Researcher: The target is dynein axonemal light chain 1 from Endopterygota, possibly a single domain: MAKATTIKEAIKKWEDKTGDQAATATEVSLMFQWPPIEKMDNTLATLTNCEKLSLSTNMIEKVTGLNTFKKLRILSLGRNYIKGFTGMEPLGDTLEELWISYNLIEKLKGIHVLRNLKVLYMSNNLVKEWNLLASDYDYLHVTTRHRRYKGTDTPR

The starting design is a 92-residue minibinder: MLDQELINKIISLAEKILASPALDQPDDIELYKEIKKRLSEGDPEIAMYVVNFIIKEFTKYLAEADEDGEPDEIVALVEQMLEAAEEIKAQN

The two are predicted to dock like this:
């Protein structure tokens, strides 16, 4: 396995492929890198106008480097190794959607720092008692497929 | 080196999955778009990484699909995608 792709390298590849500039783009995808990204870092600060960022399908465990995002509305972190919402605090006033399905989240502790959050996609995580937790977050549209439950044989 | 007919089959299956009204999770939509894009780039090392990813992730997906309530039409297309990916791996 080659050395992990850095955020800087991923941005460069993205610019080369799209012909767009990181500093002006409103949507940037750094997903599915080869080799996968393992570490987020402050090079993300170059995405000064970004409103939608994807880092999906990498090997990220720690969320960091988000301090300078002022316009980010949608963050995709699907299919990584993330266990919680630590590191997302800088997005608290702007983030409206978090796509974080296929991660390792067991509890929603910490989600409240995302004060503007409207939609949470977190299917295929490790939450066991979703029905009990969901009532605490009625203000938030949460979409999840419960890994533990399929007891109804309902034709589609 | 890689069988381009099988690669094209995976791309076609990703297109069918993306066209399905049953695919409504943005995490999944994003993934299938990227699978299609990466395989279209023509780089054999990247293509083999995508093939290995398909085998690993979709074997797990299919093992839990009934319990997780995954849509039947998506499951059927993913089964074909996995079969094609496994055939590519067996040839290499």
């Amino acid at each position: 396995m080659a050395k992990a792709t850095t955020i800087k390298e991923a941005i460069k590849k993205w610019e080369d492929k799209t012909g767009d500039q990181a500093a002006t783009a409103t949507e940037v995808s750094l997903m599915f890198q080869w080799p996968p990204i393992e570490k987020m870092d402050n090079t993300l600060a170059t995405l000064t106008n970004c409103e939608k960022l994807s880092l999906s399908t990498n090997m990220i465990e720690k969320v960091t480097g988000l301090n300078t995002f002022k316009k980010l509305r949608i963050l995709s972190l699907g299919r990584n190794y993330i266990k919680g919402f630590t590191g997302m605090e800088p997005l608290g006033d702007t983030l409206e959607e978090l796509w974080i399905s296929y991660n390792l989240i067991e509890k929603l502790k910490g989600i409240h720092v995302l004060r503007n959050l409207k939609v949470l996609y977190m299917s295929n995580n490790l939450v066991k008692e979703w029905n009990l937790l969901a009532s605490d977050y009625d203000y938030l549209h949460v979409t999840t497929r419960h890994r533990r439950y399929k007891g109804t044989d309902t034709p589609r | 080196m890689l069988d381009q007919e099988l690669i094209n089959k995976i791309i076609s299956l990703a297109e069918k999955i993306l066209a399905s009204p049953a695919l409504d999770q943005p995490d999944d939509i994003e993934l299938y778009k990227e699978i299609k894009k990466r395989l279209s780039e023509g780089d054999p090392e990247i293509a083999m990484y995508v093939v290995n990813f398909i085998i690993k992730e979709f074997t797990k997906y299919l093992a839990e699909a009934d319990e997780d309530g995954e849509p039947d039409e998506i499951v059927a297309l993913v089964e074909q995608m996995l079969e094609a990916a496994e055939e590519i791996k067996a040839q290499n």

How does it sit?

Modeller: None of these binders has been made or tested, so structures and outcomes alike are predictions. Helix 2 lays P26, D27 and E30 against target W99, and L31 and E34 against target F32. Helix 3 brings Y49 and F53 to that same F32, while its acidic end and the following loop meet target R145 and R147.

Researcher: In helix 3, D68 hydrogen-bonds to target N124 and rests against R147. Would D to N at position 68 compromise the hold?

Modeller: Unlikely; the predicted hold tightens, and this mutant becomes the parent, the design that further changes build on. N68 only grazes those target loops, so the contacts don't explain the gain.

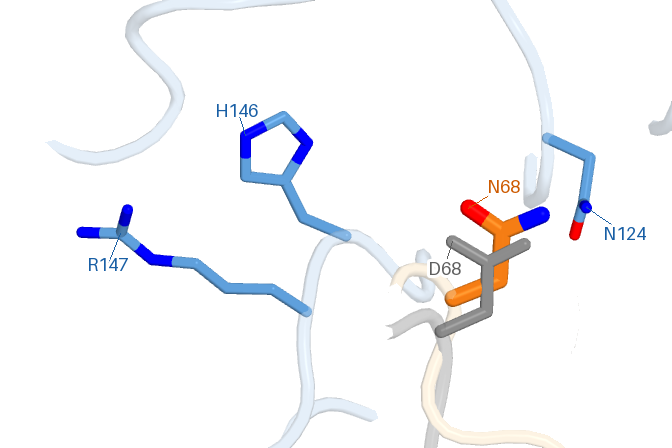
D to N at position 68, old side chain gray and new orange, with target N124, H146 and R147 in blue. These views use one predicted model apiece and draw its polar contacts as dashes; the discussion ignores those that don't recur across predictions.

Researcher: F53, in helix 3, sits against target F32 and T57. How does F to L at position 53 affect the thermodynamic favourability of binding?

Modeller: It is predicted to go down, so the parent stays. L53 touches target F32 and W34 but loses T57, and binder E57 loses its salt bridge to target R79. Leucine probably fills this space less well than a ring.

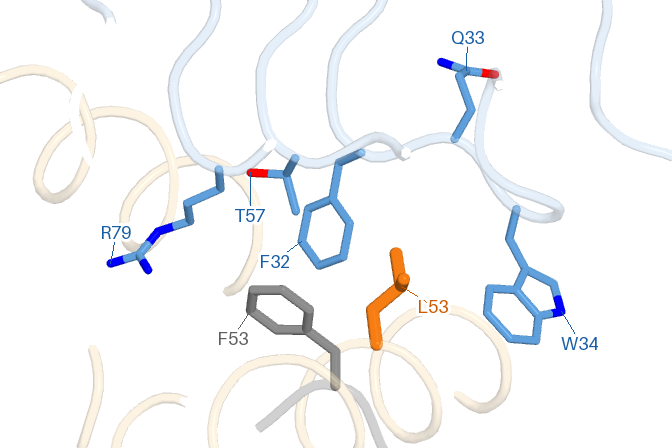
F to L at position 53, with target F32, W34, T57 and R79.

Researcher: In helix 2, P26 nestles against target W99 and Y121, and I35 brushes target F32. Is binding impaired by P to F at position 26 with I to H at position 35?

Modeller: Yes, severely, in the prediction. H35 contacts target F32, F26 trades target Y121 for K52, and binder D27 loses its bonds to target S101. The bulkier F26 may displace its neighbour, though either change could contribute.

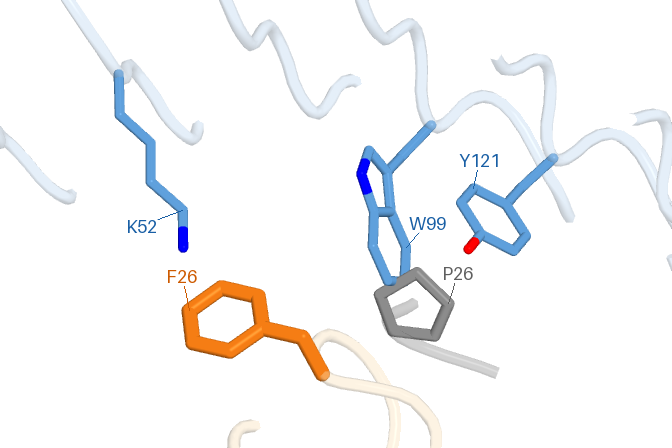
P to F at position 26, with target K52, W99 and Y121.

Researcher: E34 contacts target M31 and F32, while E67 in helix 3 skims target H146 to R148. With E to V at position 34 and E to W at position 67, does the binder become less sticky?

Modeller: Yes, it is expected to be far less sticky. V34 keeps the same partners, and W67 lies along target R147, R148 and K150, adding a backbone bond to R148. Removing acids near a positively charged surface may outweigh the added contact.

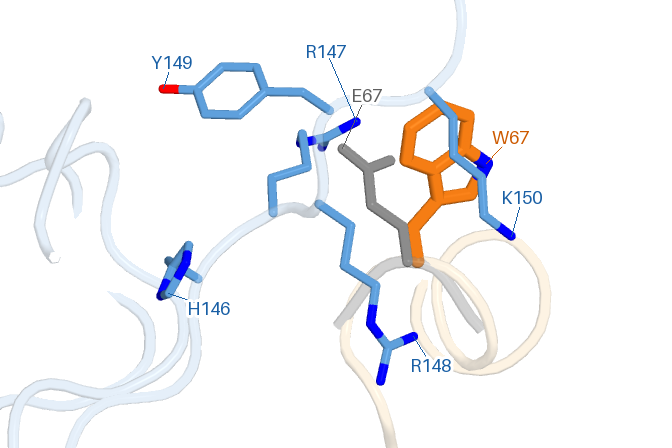
E to W at position 67, with target R147, R148 and K150.

Researcher: F53 meets target F32 and T57, and N68 lightly touches target N124 and R145 to R147. Evaluate F to M at position 53 with N to Q at position 68: better, worse or equivalent?

Modeller: A far worse predicted binder. M53 keeps only target F32, Q68 makes little contact, and salt bridges to target R79 and R145 disappear. As with leucine, the missing ring is a plausible cause, but it isn't isolated here.

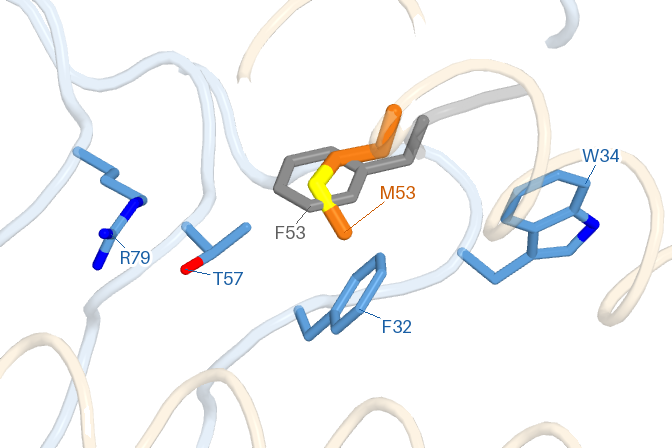
F to M at position 53, with target F32, W34, T57 and R79.

Researcher: R38 in helix 2 hydrogen-bonds to the target backbone at M31 and F32, and E57 in helix 3 pairs with target R79. If R to K at position 38 and E to D at position 57 were the only differences, would binding remain the same?

Modeller: No, it is computed to increase, making this the parent. K38 bonds to the backbone of target F32 and leans against that residue, while D57 keeps the salt bridge. Shorter side chains may fit more neatly, though neither earns the credit alone.

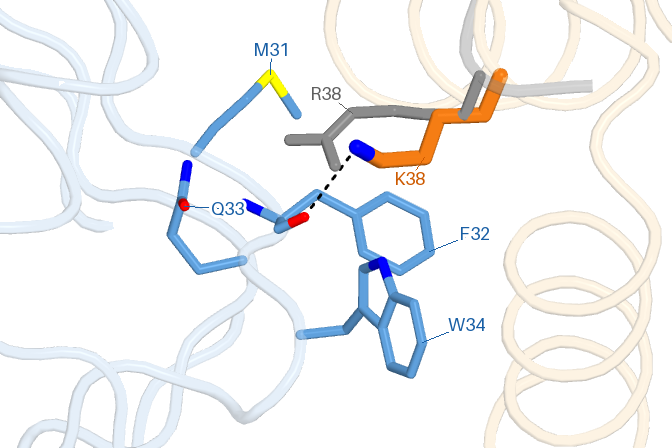
R to K at position 38, with target M31 and F32.

Researcher: E45 and Y49 in helix 3 touch target W34, and Y49 also meets target F32 and bonds to the Q33 backbone. Would E to K at position 45 with Y to L at position 49 compromise the hold?

Modeller: Unlikely; the modelled hold is about the same, and the parent stays. K45 has no lasting contact and L49 keeps only target W34, suggesting a tolerant edge of the interface.

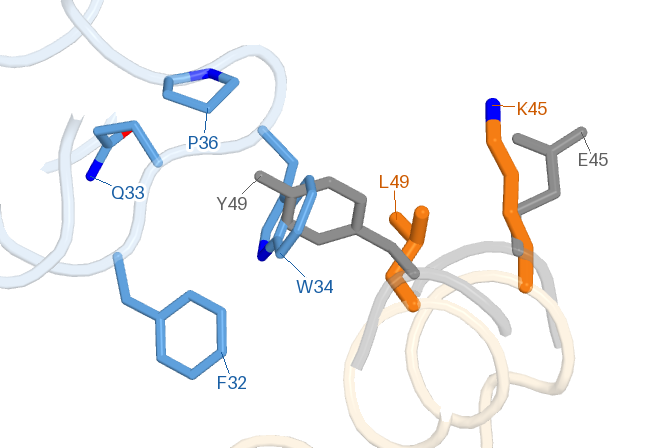
Y to L at position 49 and E to K at position 45, with target F32, Q33 and W34.

Researcher: P26 still rests on target W99 and Y121. How does P to F at position 26, alone, affect the favourability of binding?

Modeller: It goes down in the prediction. F26 again trades target Y121 for K52, the binder shifts, and its D27 loses bonds to target R79 and S101. Compact proline probably seats this end of helix 2.

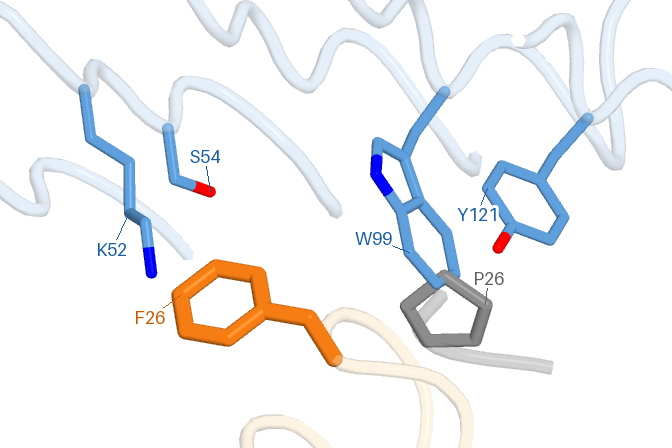
P to F at position 26, with target K52, S54, W99 and Y121.

Researcher: D66, in helix 3, has no consistent target contact. Is binding impaired by D to E at position 66?

Modeller: No, predicted binding is preserved, with no change of parent. The E66 backbone bonds to target R147, but the longer side chain apparently adds little.

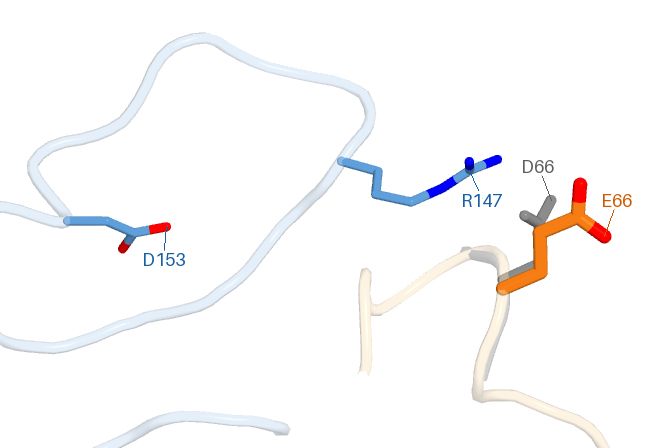
D to E at position 66, with target R147 and D153.

Researcher: K56 in helix 3 grazes target Y81, and loop residue E70 bonds to target N124 and forms a salt bridge with R145. Is the binder less sticky with K to M at position 56 and E to Q at position 70?

Modeller: No, about equally sticky as modelled, so the parent stands. M56 makes no lasting contact, while Q70 hydrogen-bonds to target N124 and R145, perhaps making up for the salt bridge.

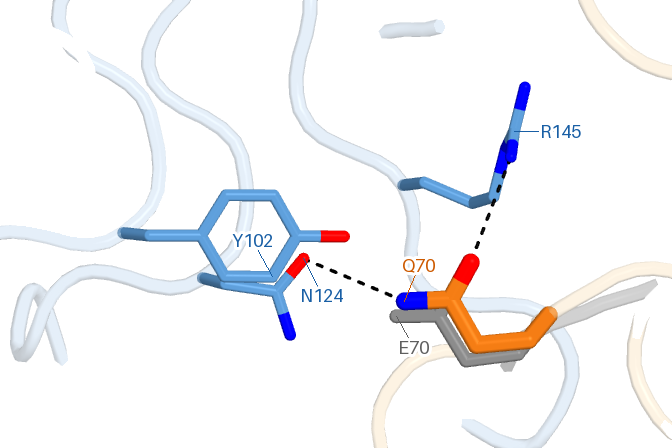
E to Q at position 70, with target Y102, N124 and R145.

Researcher: In helix 2, E30 touches target M31 and W99 and bonds to S54, S56 and S76, while binder E41 pairs with target K17. Evaluate E to K at position 30 with E to W at position 41.

Modeller: A much worse binder, by prediction. K30 loses the serine bonds and brings positive charge near target K52, and W41 touches target K17 without a salt bridge. Serine hydroxyls suit a carboxylate, so losing E30 probably hurts, though both changes may matter.

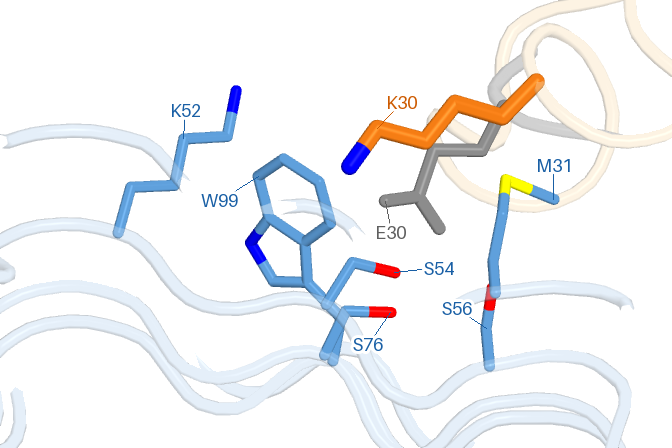
E to K at position 30, with target K52, S54, S56 and S76.

Researcher: E45 touches target W34, and F53 touches target F32 and T57. With only E to W at position 45 and F to M at position 53, would binding remain the same?

Modeller: No, it is expected to fall sharply. W45 hardly reaches target W34, and M53 again loses target T57. Position 45 tolerates lysine in another mutant, so suspicion falls on M53, without clearing the tryptophan.

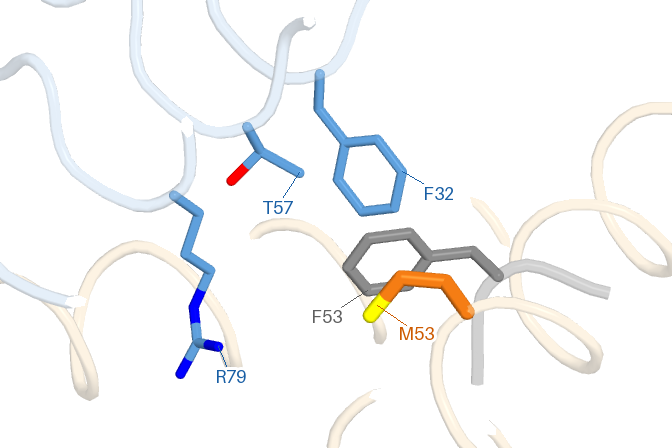
F to M at position 53, with target F32, T57 and R79.

Researcher: Loop residue Q25 bonds to target S123, and L31 lies against target F32 and R79. Would Q to L at position 25 with L to F at position 31 loosen the hold?

Modeller: Unlikely; the computed hold is much the same, and the parent remains. L25 contacts target Y121, S123 and R145, and F31 meets target T57 and R79. New packing may balance what is lost.

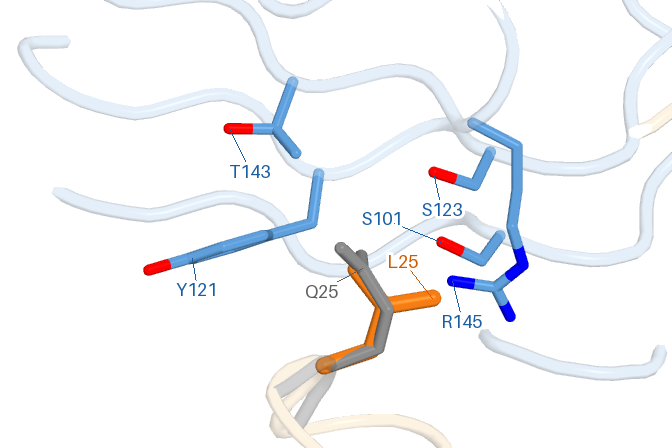
Q to L at position 25, with target Y121, S123 and R145.

Researcher: Q25 has that bond to target S123, and E67 skims target H146 and R147. How do Q to R at position 25 and E to Q at position 67 affect favourability?

Modeller: It is essentially unaffected in the prediction, so neither is kept. R25 bonds to target Y102 and N124, and Q67 makes a backbone bond with target R147. Repulsion between R25 and target R145, which loses its salt bridge to binder D28, may cancel those gains.

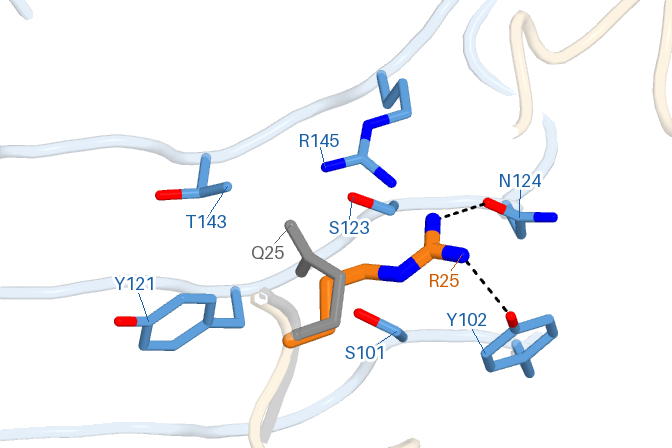
Q to R at position 25, with target Y102, S123, N124 and R145.

Researcher: L31 contacts target F32 and R79, and loop residue P71 just reaches target R145. Is binding impaired by L to Q at position 31 with P to W at position 71?

Modeller: Yes, predicted binding is greatly impaired. The binder shifts, Q31 moves to target M31 and T57, and W71 finds no stable partner. Since phenylalanine is tolerated, position 31 may need a hydrophobic group, though losing the proline could also matter.

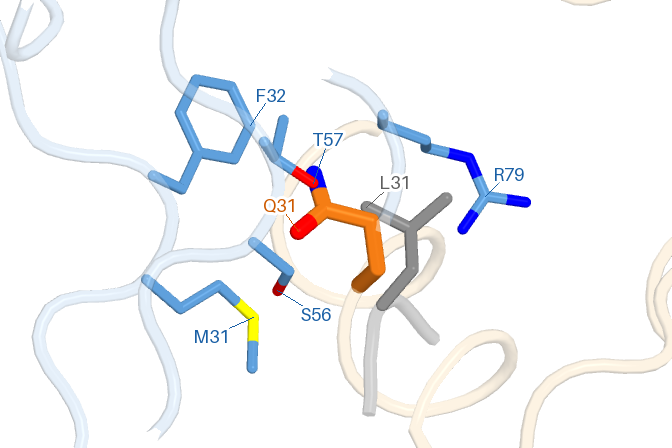
L to Q at position 31, with target M31, F32, T57 and R79.

Researcher: Q25 bonds to target S123, and E30 to target S54, S56 and S76. Is Q to Y at position 25 with E to D at position 30 better, worse or equivalent?

Modeller: Worse, as modelled. Y25 touches target Y121 and bonds to S101, which binder D27 lets go. D30 retains only target M31. Aspartate seems too short to reach the serines, but the tyrosine may share the blame.

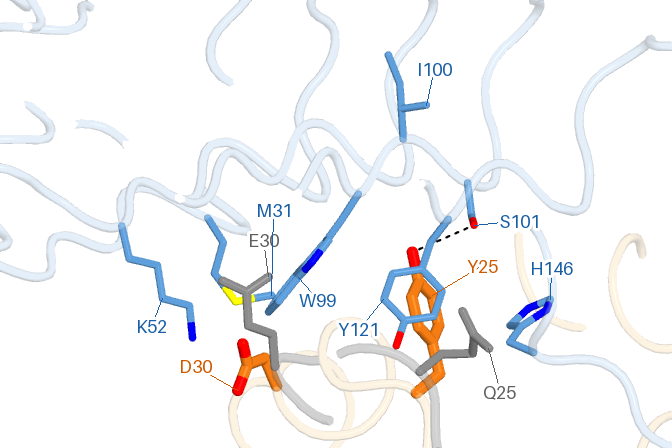
Q to Y at position 25 and E to D at position 30, with target M31, W99, S101 and Y121.

Researcher: D27 touches target W99 and bonds to R79 and S101, while binder N68 grazes target N124 and R145 to R147. With D to N at position 27 and N to Y at position 68, would binding remain the same?

Modeller: No, it is predicted to increase, and this becomes the parent. N27 adds a bond to target S76 and contact with G78. Y68 lies across target N124 and R145 to R147, bonding to R147 and the N125 backbone. Its ring plausibly fills space that asparagine leaves open, though the two changes aren't separated.

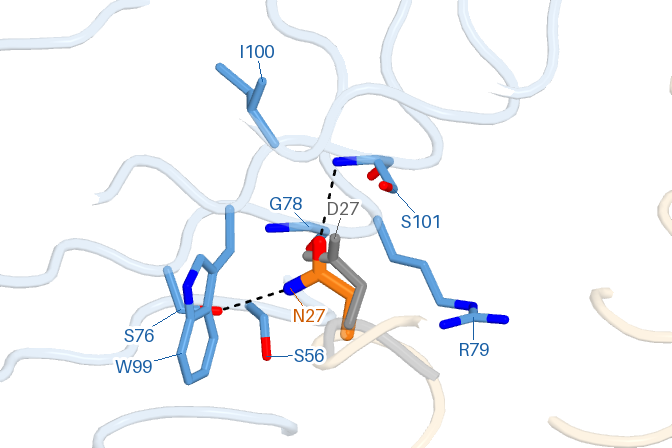
D to N at position 27, with target S76, G78, R79, W99 and S101.

Researcher: N27 now bonds to target S76, R79 and S101, and E70 engages target N124 and R145. Would N to T at position 27 with E to H at position 70 compromise the hold?

Modeller: Unlikely; the predicted hold stays about level, and the parent is kept. T27 touches only target G78, and H70 keeps just the bond to target N124. The contacts don't explain why those losses cost so little.

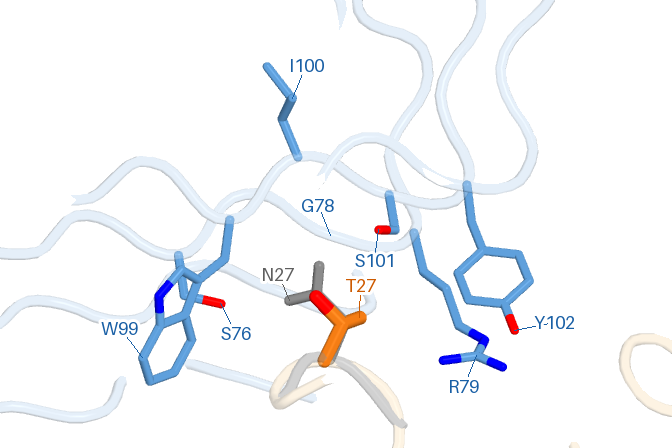
N to T at position 27, with target S76, G78, W99 and S101.

Researcher: Which design comes out best?

Modeller: The one carrying N27, K38, D57 and Y68, predicted to bind far better than the start, with a confidently modelled interface: MLDQELINKIISLAEKILASPALDQPNDIELYKEIKKKLSEGDPEIAMYVVNFIIKDFTKYLAEADEYGEPDEIVALVEQMLEAAEEIKAQN

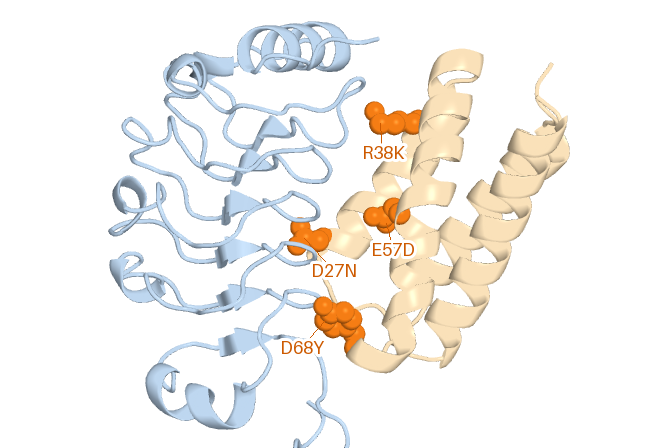
The final complex, target pale blue and binder pale orange, with side chains that differ from the start as orange spheres.

Researcher: What does this target want from a binder?

Modeller: The predictions most clearly favour compact proline at binder position 26, against target W99 and Y121, and an aromatic ring at 53, against target F32 and T57. Paired changes suggest a hydrophobic residue at 31 and glutamate at 30, long enough to reach the target's serines. Also favoured are K38 with D57, beside target F32 and R79, and N27 with Y68, whose ring lies across the target loops around N124 and R147.

Binder positions 25, 45, 49, 56, 66 and 70 accept some variation. The predictions argue against phenylalanine at 26 and aliphatic replacements at 53 and, less certainly, against a shorter or positive residue at 30, a polar one at 31, or making both 34 and 67 hydrophobic.